A glutamate on a surface loop of the target lies where an antibody's CDR-H1, CDR-H3 and CDR-L3 converge. The target is a helix-turn-helix transcriptional regulator from Bacteroidota, possibly just one domain of it, and the binder is an antibody Fv. All structures here are computed, and each change in binding is a model's estimate rather than a measurement.

Target sequence: MSFGDNLKKIRAEKDISQGDLAKMINVHATHISRYERNLTSPTIDVAKKIADALEVSTDALIYGSNEQIINNKLNDEELLQLFHKVQKLDDENITSVKAMLKAFVFQKDIQKQLA

Starting antibody: VH: QVQLVQSGAEVKKPGSSVKVSCKASGGSISSGTVSWVRQAPGQGLEWMGWIVPTAGTTNYAQKFQGRVIITADESSNTAYMELNSLKSEDTAVYYCAKLLPQSYDSSTGGLGERKVIWGQGTMVTVSS VL: DIVLTQTPLSLPVSLGDQASISCRSSQSALSKSGNNRLHWYLQKPGQSPKLLIYKASNRASGVPDRFSGSGSGTDFTLKISRVEAEDLGVYFCSQEDLITPTTFGAGTKLELK

Structure prediction before any mutation:
């Protein structure tokens, strides 16, 4: 997940054009376009100006949402779909799923140590 | 916790200028944006303009364009609003307001609650 | 410029009544991402405004569930299911705009009969 992807998503949510964002932080509009296409990366100072103008945290631009991070890191389509369904369960059922996952992972960790 | 403390009440003559200060504590004046809003006695809220302090860029309501100057000074952690050529119609309480940066909210998957911190207001009276 | 028209301007009620306040915008508040950029504030006498509802329907932290917001595009409604004494004051709708980020309605005064 890139800064450019997060920037495009947040800018669209705020309904701000690339040109208007460029005016708000006093840069040329081509810089915003290049950031969003992942052709260049902004400096830390420019990223802060963008975050301030959009009224979001710098973490929202750099890291994105927790859901987006999870989607980008999971390659197994079925596992990804199951994870999303589990997130919508009530707290009691989520706790049960966590316990089952912890037990299975613990078992596999022990198997690796004995091998 | 961010707090905004404004300068005290002022009495001005028509044709003069006023400069109202807005000092932040518990956070930086430079993070996010700072807006200025006024309220005439018994009237609604009227947005005047905002500043992005880190970029030094401003945007003013058309009604105030040419009469209002909004600035921010990072070293004193203070924003300012100056209104020139005062008229009796400018008698109002002037507020600064700061929108706290939004972060993603895990319960909705989107940007979180909009949080606004208001200064206490500064009464400016314009009378001859 | 965006114009927000609130109705009614004055709403006399008895405690326990349901109250309904309308806000109509001259330009759609609906963003390209599907969010309504319209907010509701309550200002009690002698106080700064307090955010009640953001993005048309989301209650701000600490706001009781008797407050609800609805609507989309140009027509929005704030409802109070059972008015309490602490709910009295002036209610404003507000809309973000790309160039002028905040526009306010004229306000609706909620007051006792």
């Amino acid at each position: 997940m890139s800064f450019g992807d997060n920037l495009k998503k947040i800018r669209a949510e705020k309904d701000i054009s690339q040109g208007d964002l460029a005016k708000m932080i006093n840069v040329h509009a081509t810089h915003i376009s290049r950031y969003e296409r992942n052709l260049t990366s902004p400096t830390i100072d420019v990223a802060k100006k963008i975050a301030d103008a959009l009224e979001v945290s710098t973490d929202a631009l750099i890291y994105g949402s927790n859901e987006q991070i999870i989607n980008n890191k999971l390659n197994d389509e079925e596992l990804l779909q199951l994870f999303h369904k589990v997130q919508k369960l009530d707290d009691e059922n989520i706790t049960s799923v966590k316990a089952m996952l912890k037990a299975f992972v613990f078992q596999k960790d022990i198997q690796k140590q004995l091998a | 916790q961010v707090q905004l403390v404004q300068s005290g009440a002022e009495v001005k003559k028509p044709g003069s200028s006023v400069k109202v200060s807005c000092k932040a504590s518990g956070g930086s004046i430079s993070s996010g944006t700072v807006s200025w809003v006024r309220q005439a006695p018994g009237q609604g809220l009227e947005w005047m303009g905002w500043i992005v302090p880190t970029a030094g860029t401003t945007n003013y309501a058309q009604k105030f364009q040419g009469r209002v100057i909004i600035t921010a000074d990072e070293s004193s952690n203070t924003a300012y609003m100056e209104l020139n050529s005062l008229k009796s119609e400018d008698t109002a309480v002037y507020y600064c307001a700061k929108l706290l940066p939004q972060s993603y909210d895990s319960s909705t998957g989107g940007l979180g609650e909009r949080k606004v911190i208001w200064g206490q207001g500064t009464m400016v009276t314009v009378s001859s | 410029d965006i114009v927000l028209t609130q109705t009614p301007l004055s709403l006399p009620v008895s405690l326990g009544d349901q109250a309904s306040i309308s806000c109509r915008s001259s330009q759609s508040a609906l963003s390209k991402s599907g969010n309504n950029r319209l907010h509701w504030y309550l200002q009690k006498p002698g106080q700064s405004p307090k955010l009640l509802i953001y993005k048309a329907s989301n209650r701000a932290s600490g706001v009781p569930d008797r407050f609800s917001g609805s609507g989309s595009g140009t027509d929005f409604t704030l409802k109070i299911s059972r008015v309490e004494a602490e709910d009295l004051g002036v209610y404003f709708c507000s809309q973000e705009d790309l160039i002028t980020p905040t526009t306010f309605g004229a306000g609706t005064k909620l007051e006792l009969k």

HC and LC mark the antibody's heavy and light chains, each numbered sequentially rather than by an antibody scheme. Every variant is built on and compared with the running best, initially the starting antibody.

## Variant 1: HC 104 and LC 37

The first variant is HC p.Tyr104Gln/LC p.Arg37Gln. In CDR-H3, Tyr104 rests against target Ile10, Ala60, Gly64 and Ser65, while Arg37 in CDR-L1 hydrogen-bonds to the backbone of target Lys14.

The pair is predicted to bind much worse and is dropped. The model cannot place the antibody reliably, so the new contacts are unknown. Losing the ring, the arginine or both could be responsible.

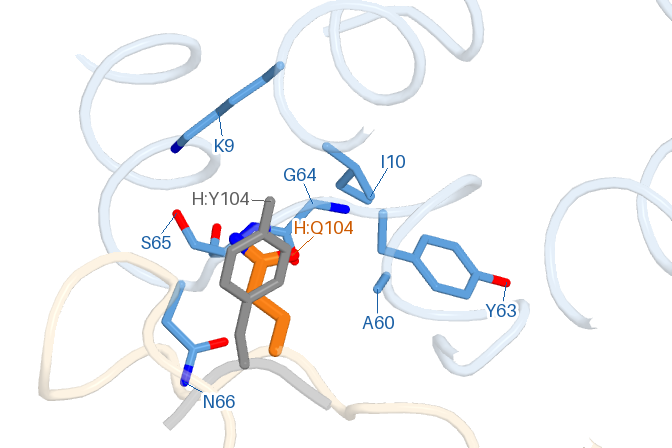
HC p.Tyr104Gln is laid onto the earlier pose near target Ile10, Ala60, Gly64 and Ser65, with the old side chain gray, the new one orange and target residues blue. In every panel, a dashed line is a polar contact in that particular model; some don't hold up in repeat predictions, and the text doesn't count them.

## Variant 2: LC 98

LC p.Leu98Arg replaces a CDR-L3 leucine that touches target Ile16 and Asp20.

This variant is expected to be a stronger binder and becomes the running best. Arg98 lies against target Asp15 and forms a salt bridge with Asp20. A long, positive side chain probably suits this acidic patch better than leucine does.

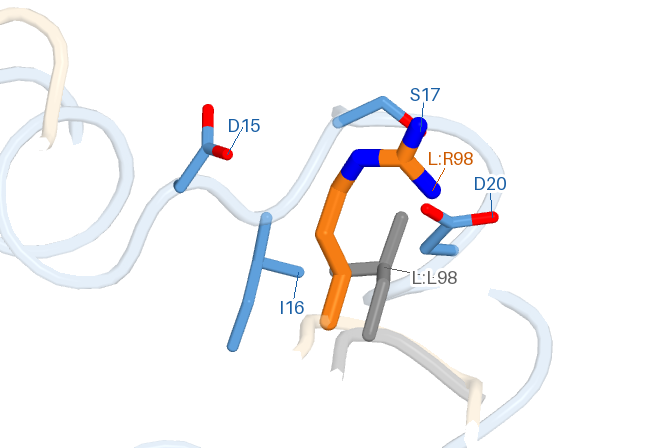
LC p.Leu98Arg is shown with target Asp15, Ile16 and Asp20.

## Variant 3: HC 104

HC p.Tyr104Thr puts a small, branched residue where the ring meets target Ile10, Ala60, Gly64 and Ser65.

Predicted binding is worse, so tyrosine stays. Thr104 hydrogen-bonds to the Gly64 backbone but no longer reaches Ile10, and HC Ser103 loses its bond to target Ser57. HC Leu111 picks up contact with Ile10, apparently without replacing the ring's broad coverage.

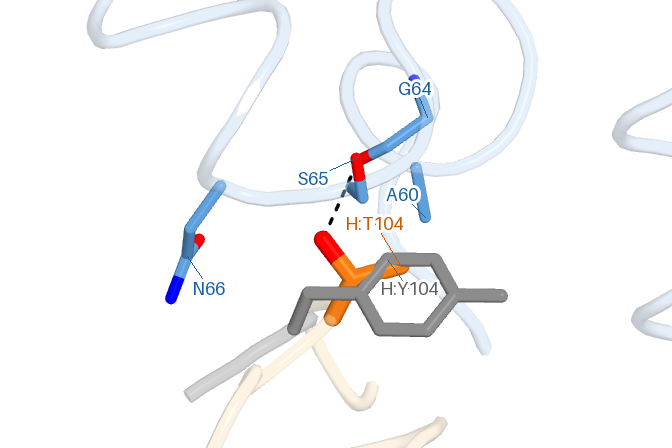
HC p.Tyr104Thr appears beside target Ala60, Gly64 and Ser65, with the old binder laid onto the new pose.

## Variant 4: HC 101 and LC 99

In HC p.Pro101Ser/LC p.Ile99Asn, the CDR-H3 proline starts out against target Val56 and the CDR-L3 isoleucine against target Asp20.

The result is expected to be a weaker binder and is set aside. Ser101 still touches Val56, but Asn99 makes no lasting contact. The cost may lie in that lost packing or in a loop loosened by removing proline.

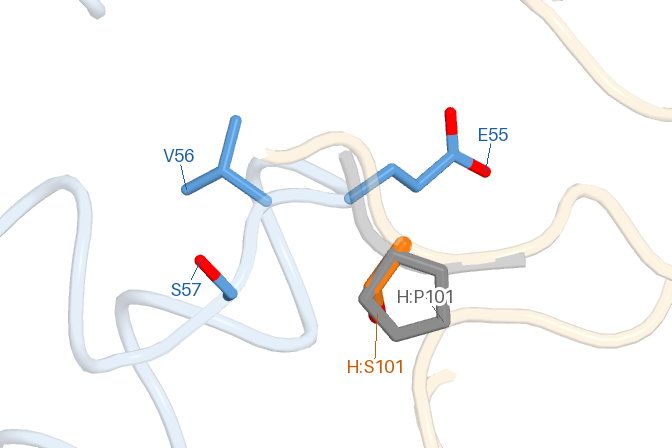
HC p.Pro101Ser is drawn with target Glu55, Val56 and Ser57.

## Variant 5: HC 54 and HC 57

HC p.Thr54Gln/p.Thr57Gln lengthens two CDR-H2 residues. Thr54 hydrogen-bonds to target Asp52, and Thr57 to the backbone of target Met24, each also nestling against its partner.

The model predicts far worse binding, and both threonines remain. No dependable pose emerges. Glutamine may be too long to preserve these close hydrogen bonds, though neither mutation can be blamed individually.

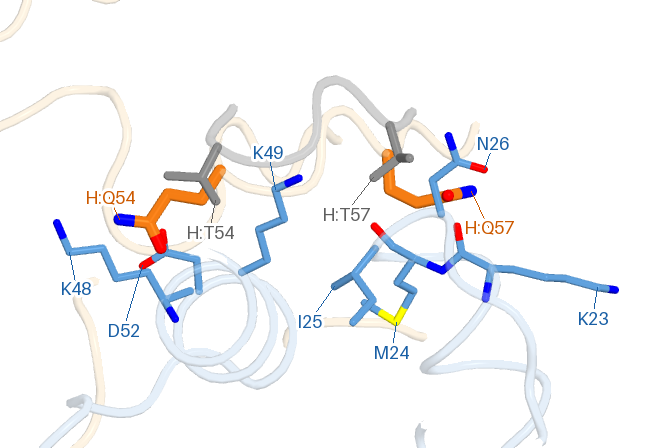
HC p.Thr54Gln/p.Thr57Gln is laid onto the earlier pose near target Met24 and Asp52.

## Variant 6: HC 32

HC p.Gly32Arg adds a side chain in CDR-H1, where the glycine backbone hydrogen-bonds to target Asp52.

A much weaker binder is expected, and glycine is retained. Yet Arg32 keeps that bond, adds a salt bridge to Asp52 and bonds to the backbones of target Ala51 and Val56. These contacts do not explain the loss; perhaps the loop needs glycine's small size or backbone freedom.

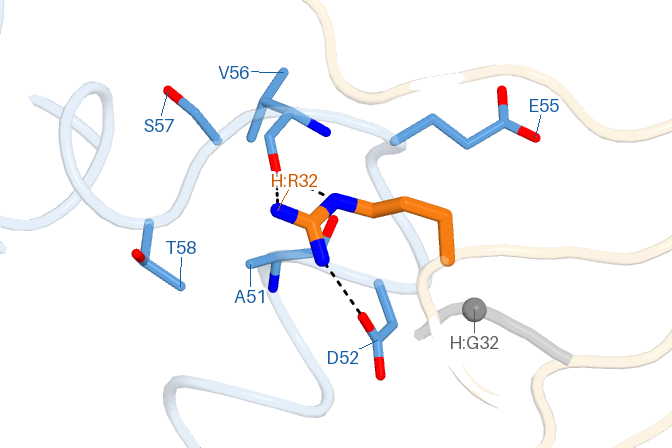
HC p.Gly32Arg is shown among target Ala51, Asp52, Glu55 and Val56.

## Variant 7: HC 99

HC p.Leu99Arg changes a CDR-H3 leucine that leans on target Glu55, the loop glutamate.

This variant is predicted to bind about as well as the running best and is not adopted. Arg99 forms a salt bridge with Glu55, and HC Arg114 also engages that residue. The cost of stripping water from the charges may cancel their attraction.

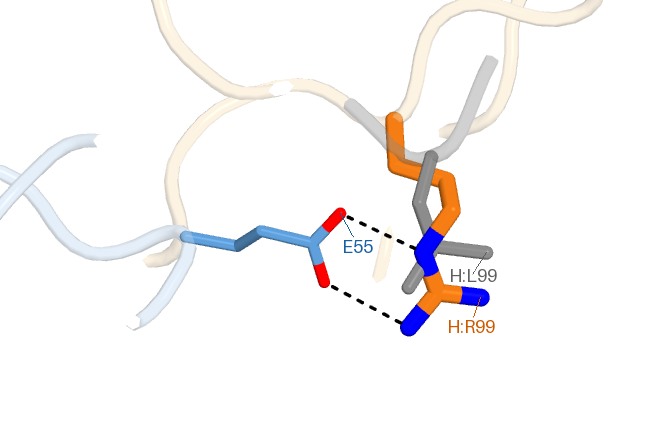
HC p.Leu99Arg is pictured with target Glu55.

## Variant 8: HC 52 and LC 33

Next comes HC p.Val52Ile/LC p.Ser33Asn. Val52 in CDR-H2 touches target Asp52 and Ala53, and Ser33 in CDR-L1 hydrogen-bonds to target Glu13.

Together they are predicted to bind better, and both enter the running best. Ile52 extends to target Met24, Asn33 bonds to the Glu13 backbone, and LC Ser31 gains contact with target Asp15. Fuller nonpolar packing and a better-placed polar group are both plausible causes.

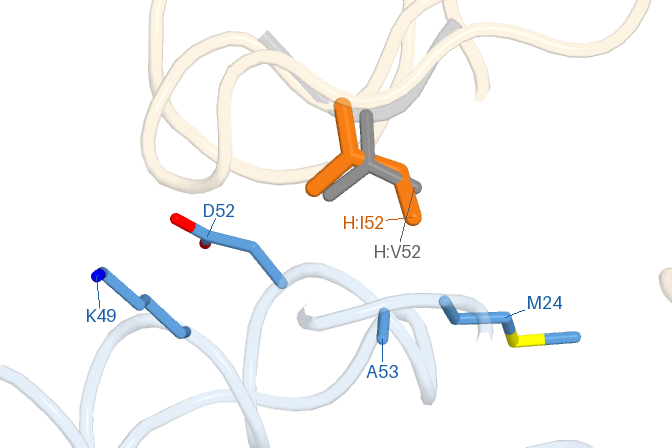
HC p.Val52Ile is drawn with target Met24, Asp52 and Ala53.

## Variant 9: HC 107

HC p.Ser107Arg alters a CDR-H3 serine with no consistent target contact.

Expected binding is essentially unchanged, and serine stays. Arg107 only grazes target Lys88, so it probably remains mostly in solvent.

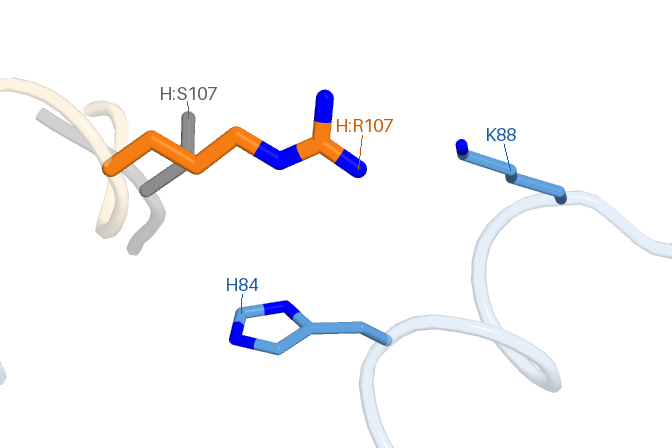
HC p.Ser107Arg appears near target His84 and Lys88, with the old binder laid onto the new pose.

## Variant 10: HC 102 and HC 108

HC p.Gln102Tyr/p.Thr108His makes two changes in CDR-H3. Gln102 hydrogen-bonds to target Lys14 and pairs backbone to backbone with target Glu55 and Ser57, whereas Thr108 has no stable partner.

This variant is expected to be a far weaker binder and is discarded. Of those bonds, Tyr102 keeps only the one to Glu55, and His108 finds no partner. HC Ser103, Tyr104 and Leu111 each lose a contact too. The bulky ring may dislodge the loop, although a contribution from histidine cannot be excluded.

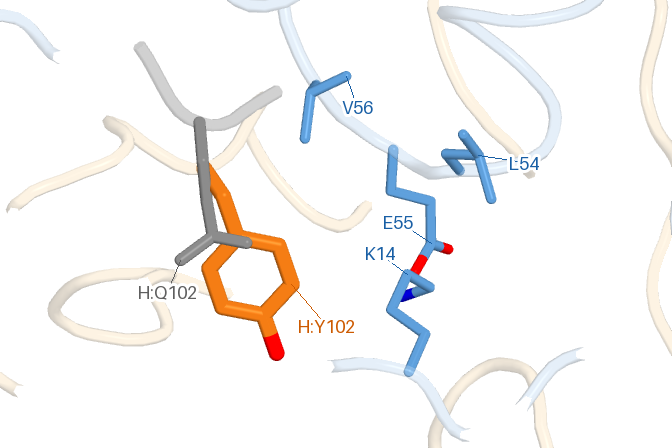
HC p.Gln102Tyr is shown with target Lys14, Glu55 and Val56, with the old binder laid onto the new pose.

## Variant 11: HC 99

HC p.Leu99Asp substitutes an acid for the leucine lying against target Glu55.

The prediction is for better binding, making this the running best. Asp99 stays against Glu55 despite their like charges, so the local contacts do not explain the gain. Elsewhere, LC Ser31 and Asn33 acquire hydrogen bonds to target Asp15. Since arginine's salt bridge brought no predicted benefit in an earlier background, a shift in how the antibody sits may matter more than charge pairing here.

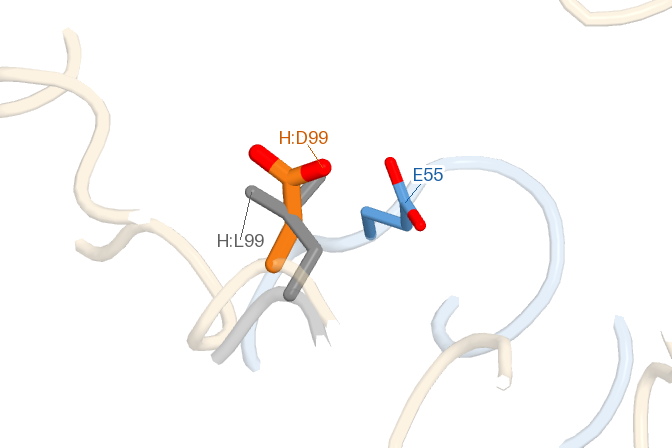
HC p.Leu99Asp is pictured with target Glu55.

## Variant 12: HC 57 and HC 103

HC p.Thr57Arg/p.Ser103Ala removes two hydroxyls. That of Thr57 bonds to the backbone of target Met24, and that of Ser103 to target Ser57.

The variant is predicted to bind worse and is not kept. Arg57 still touches Met24 and Ala103 just brushes Ser57, but both hydrogen bonds disappear, as does the contact of HC Trp50 with Met24. Either missing bond could contribute.

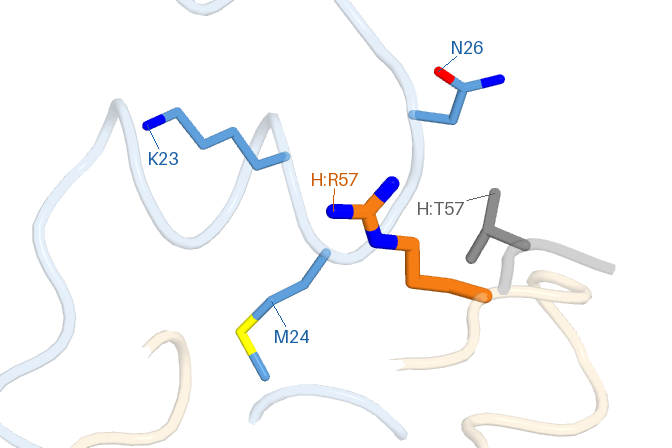
HC p.Thr57Arg is drawn with target Lys23, Met24 and Asn26.

## Variant 13: HC 55

HC p.Ala55Gln enlarges a CDR-H2 alanine tucked against target Ile25 and Lys49.

A much weaker binder is expected, so alanine remains. Gln55 touches the same residues, but HC Thr54 loses its packing against target Lys48 and Asp52, and HC Thr57 against Met24. The extra bulk likely pushes the loop away, and new LC contacts near target Glu13 do not compensate.

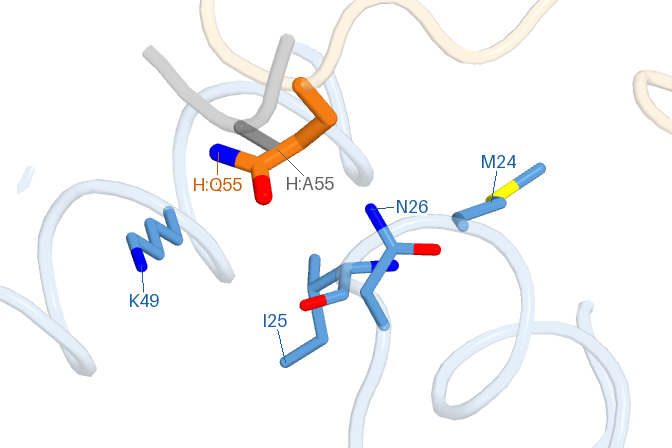
HC p.Ala55Gln is shown with target Met24, Ile25 and Lys49.

## Variant 14: HC 104

HC p.Tyr104Ser trims the side chain spanning target Ile10, Ala60, Gly64 and Ser65 to a short, polar stub.

It is predicted to bind far worse and is rejected. Ser104 holds only Ser65, bonding to its backbone. HC Ser103 loses its bond to target Ser57, and LC Ser31 and Asn33 lose theirs to Asp15. As with threonine, a new hydrogen bond seems a poor substitute for the ring's surface.

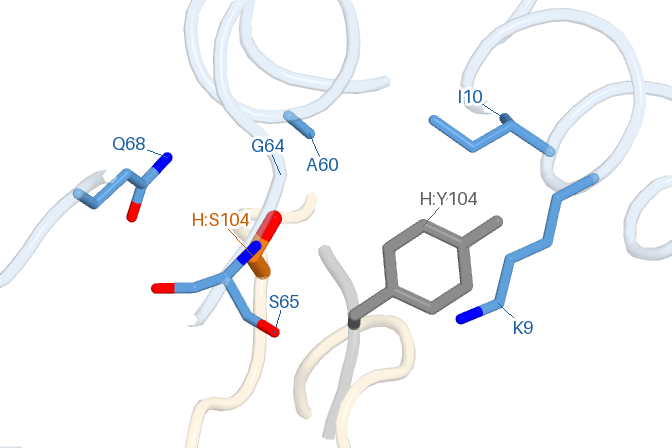
HC p.Tyr104Ser appears with target Ile10, Ala60, Gly64 and Ser65.

## What the target wants

The overall best carries HC p.Val52Ile/p.Leu99Asp and LC p.Ser33Asn/p.Leu98Arg. It is predicted to bind much better than the starting antibody, with a confidently modelled interface.

Final antibody: VH: QVQLVQSGAEVKKPGSSVKVSCKASGGSISSGTVSWVRQAPGQGLEWMGWIIPTAGTTNYAQKFQGRVIITADESSNTAYMELNSLKSEDTAVYYCAKDLPQSYDSSTGGLGERKVIWGQGTMVTVSS VL: DIVLTQTPLSLPVSLGDQASISCRSSQSALSKNGNNRLHWYLQKPGQSPKLLIYKASNRASGVPDRFSGSGSGTDFTLKISRVEAEDLGVYFCSQEDRITPTTFGAGTKLELK

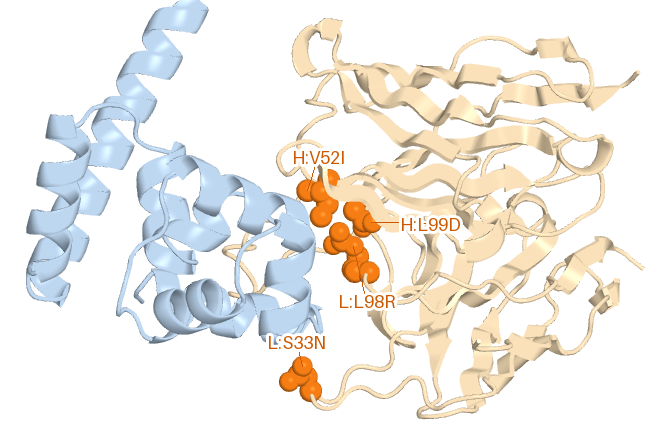
The final complex shows the target in pale blue, the binder in pale orange and the side chains that differ from the start as orange spheres.

In CDR-H3, the predictions favor tyrosine at HC 104 to cover target Ile10, Ala60, Gly64 and Ser65. They also favor keeping HC Gln102 and Ser103, which bond to target Lys14, Glu55 and Ser57, though their replacements come only in pairs.

Along target Met24, Ile25 and Asp52, they favor compact residues: glycine at HC 32, alanine at HC 55 and, less certainly, threonines at HC 54 and 57. Isoleucine at HC 52 is supported jointly with asparagine at LC 33, which ends up bonding to target Ala12 and Asp15.

Arginine is favored at LC 98, where its salt bridge has moved from target Asp20 to Glu55 in the final model. At HC 99, aspartate is preferred despite facing that same glutamate.

The predictions argue against shrinking HC Tyr104, crowding HC 32 or 55, and assuming that an added salt bridge is enough to improve a design.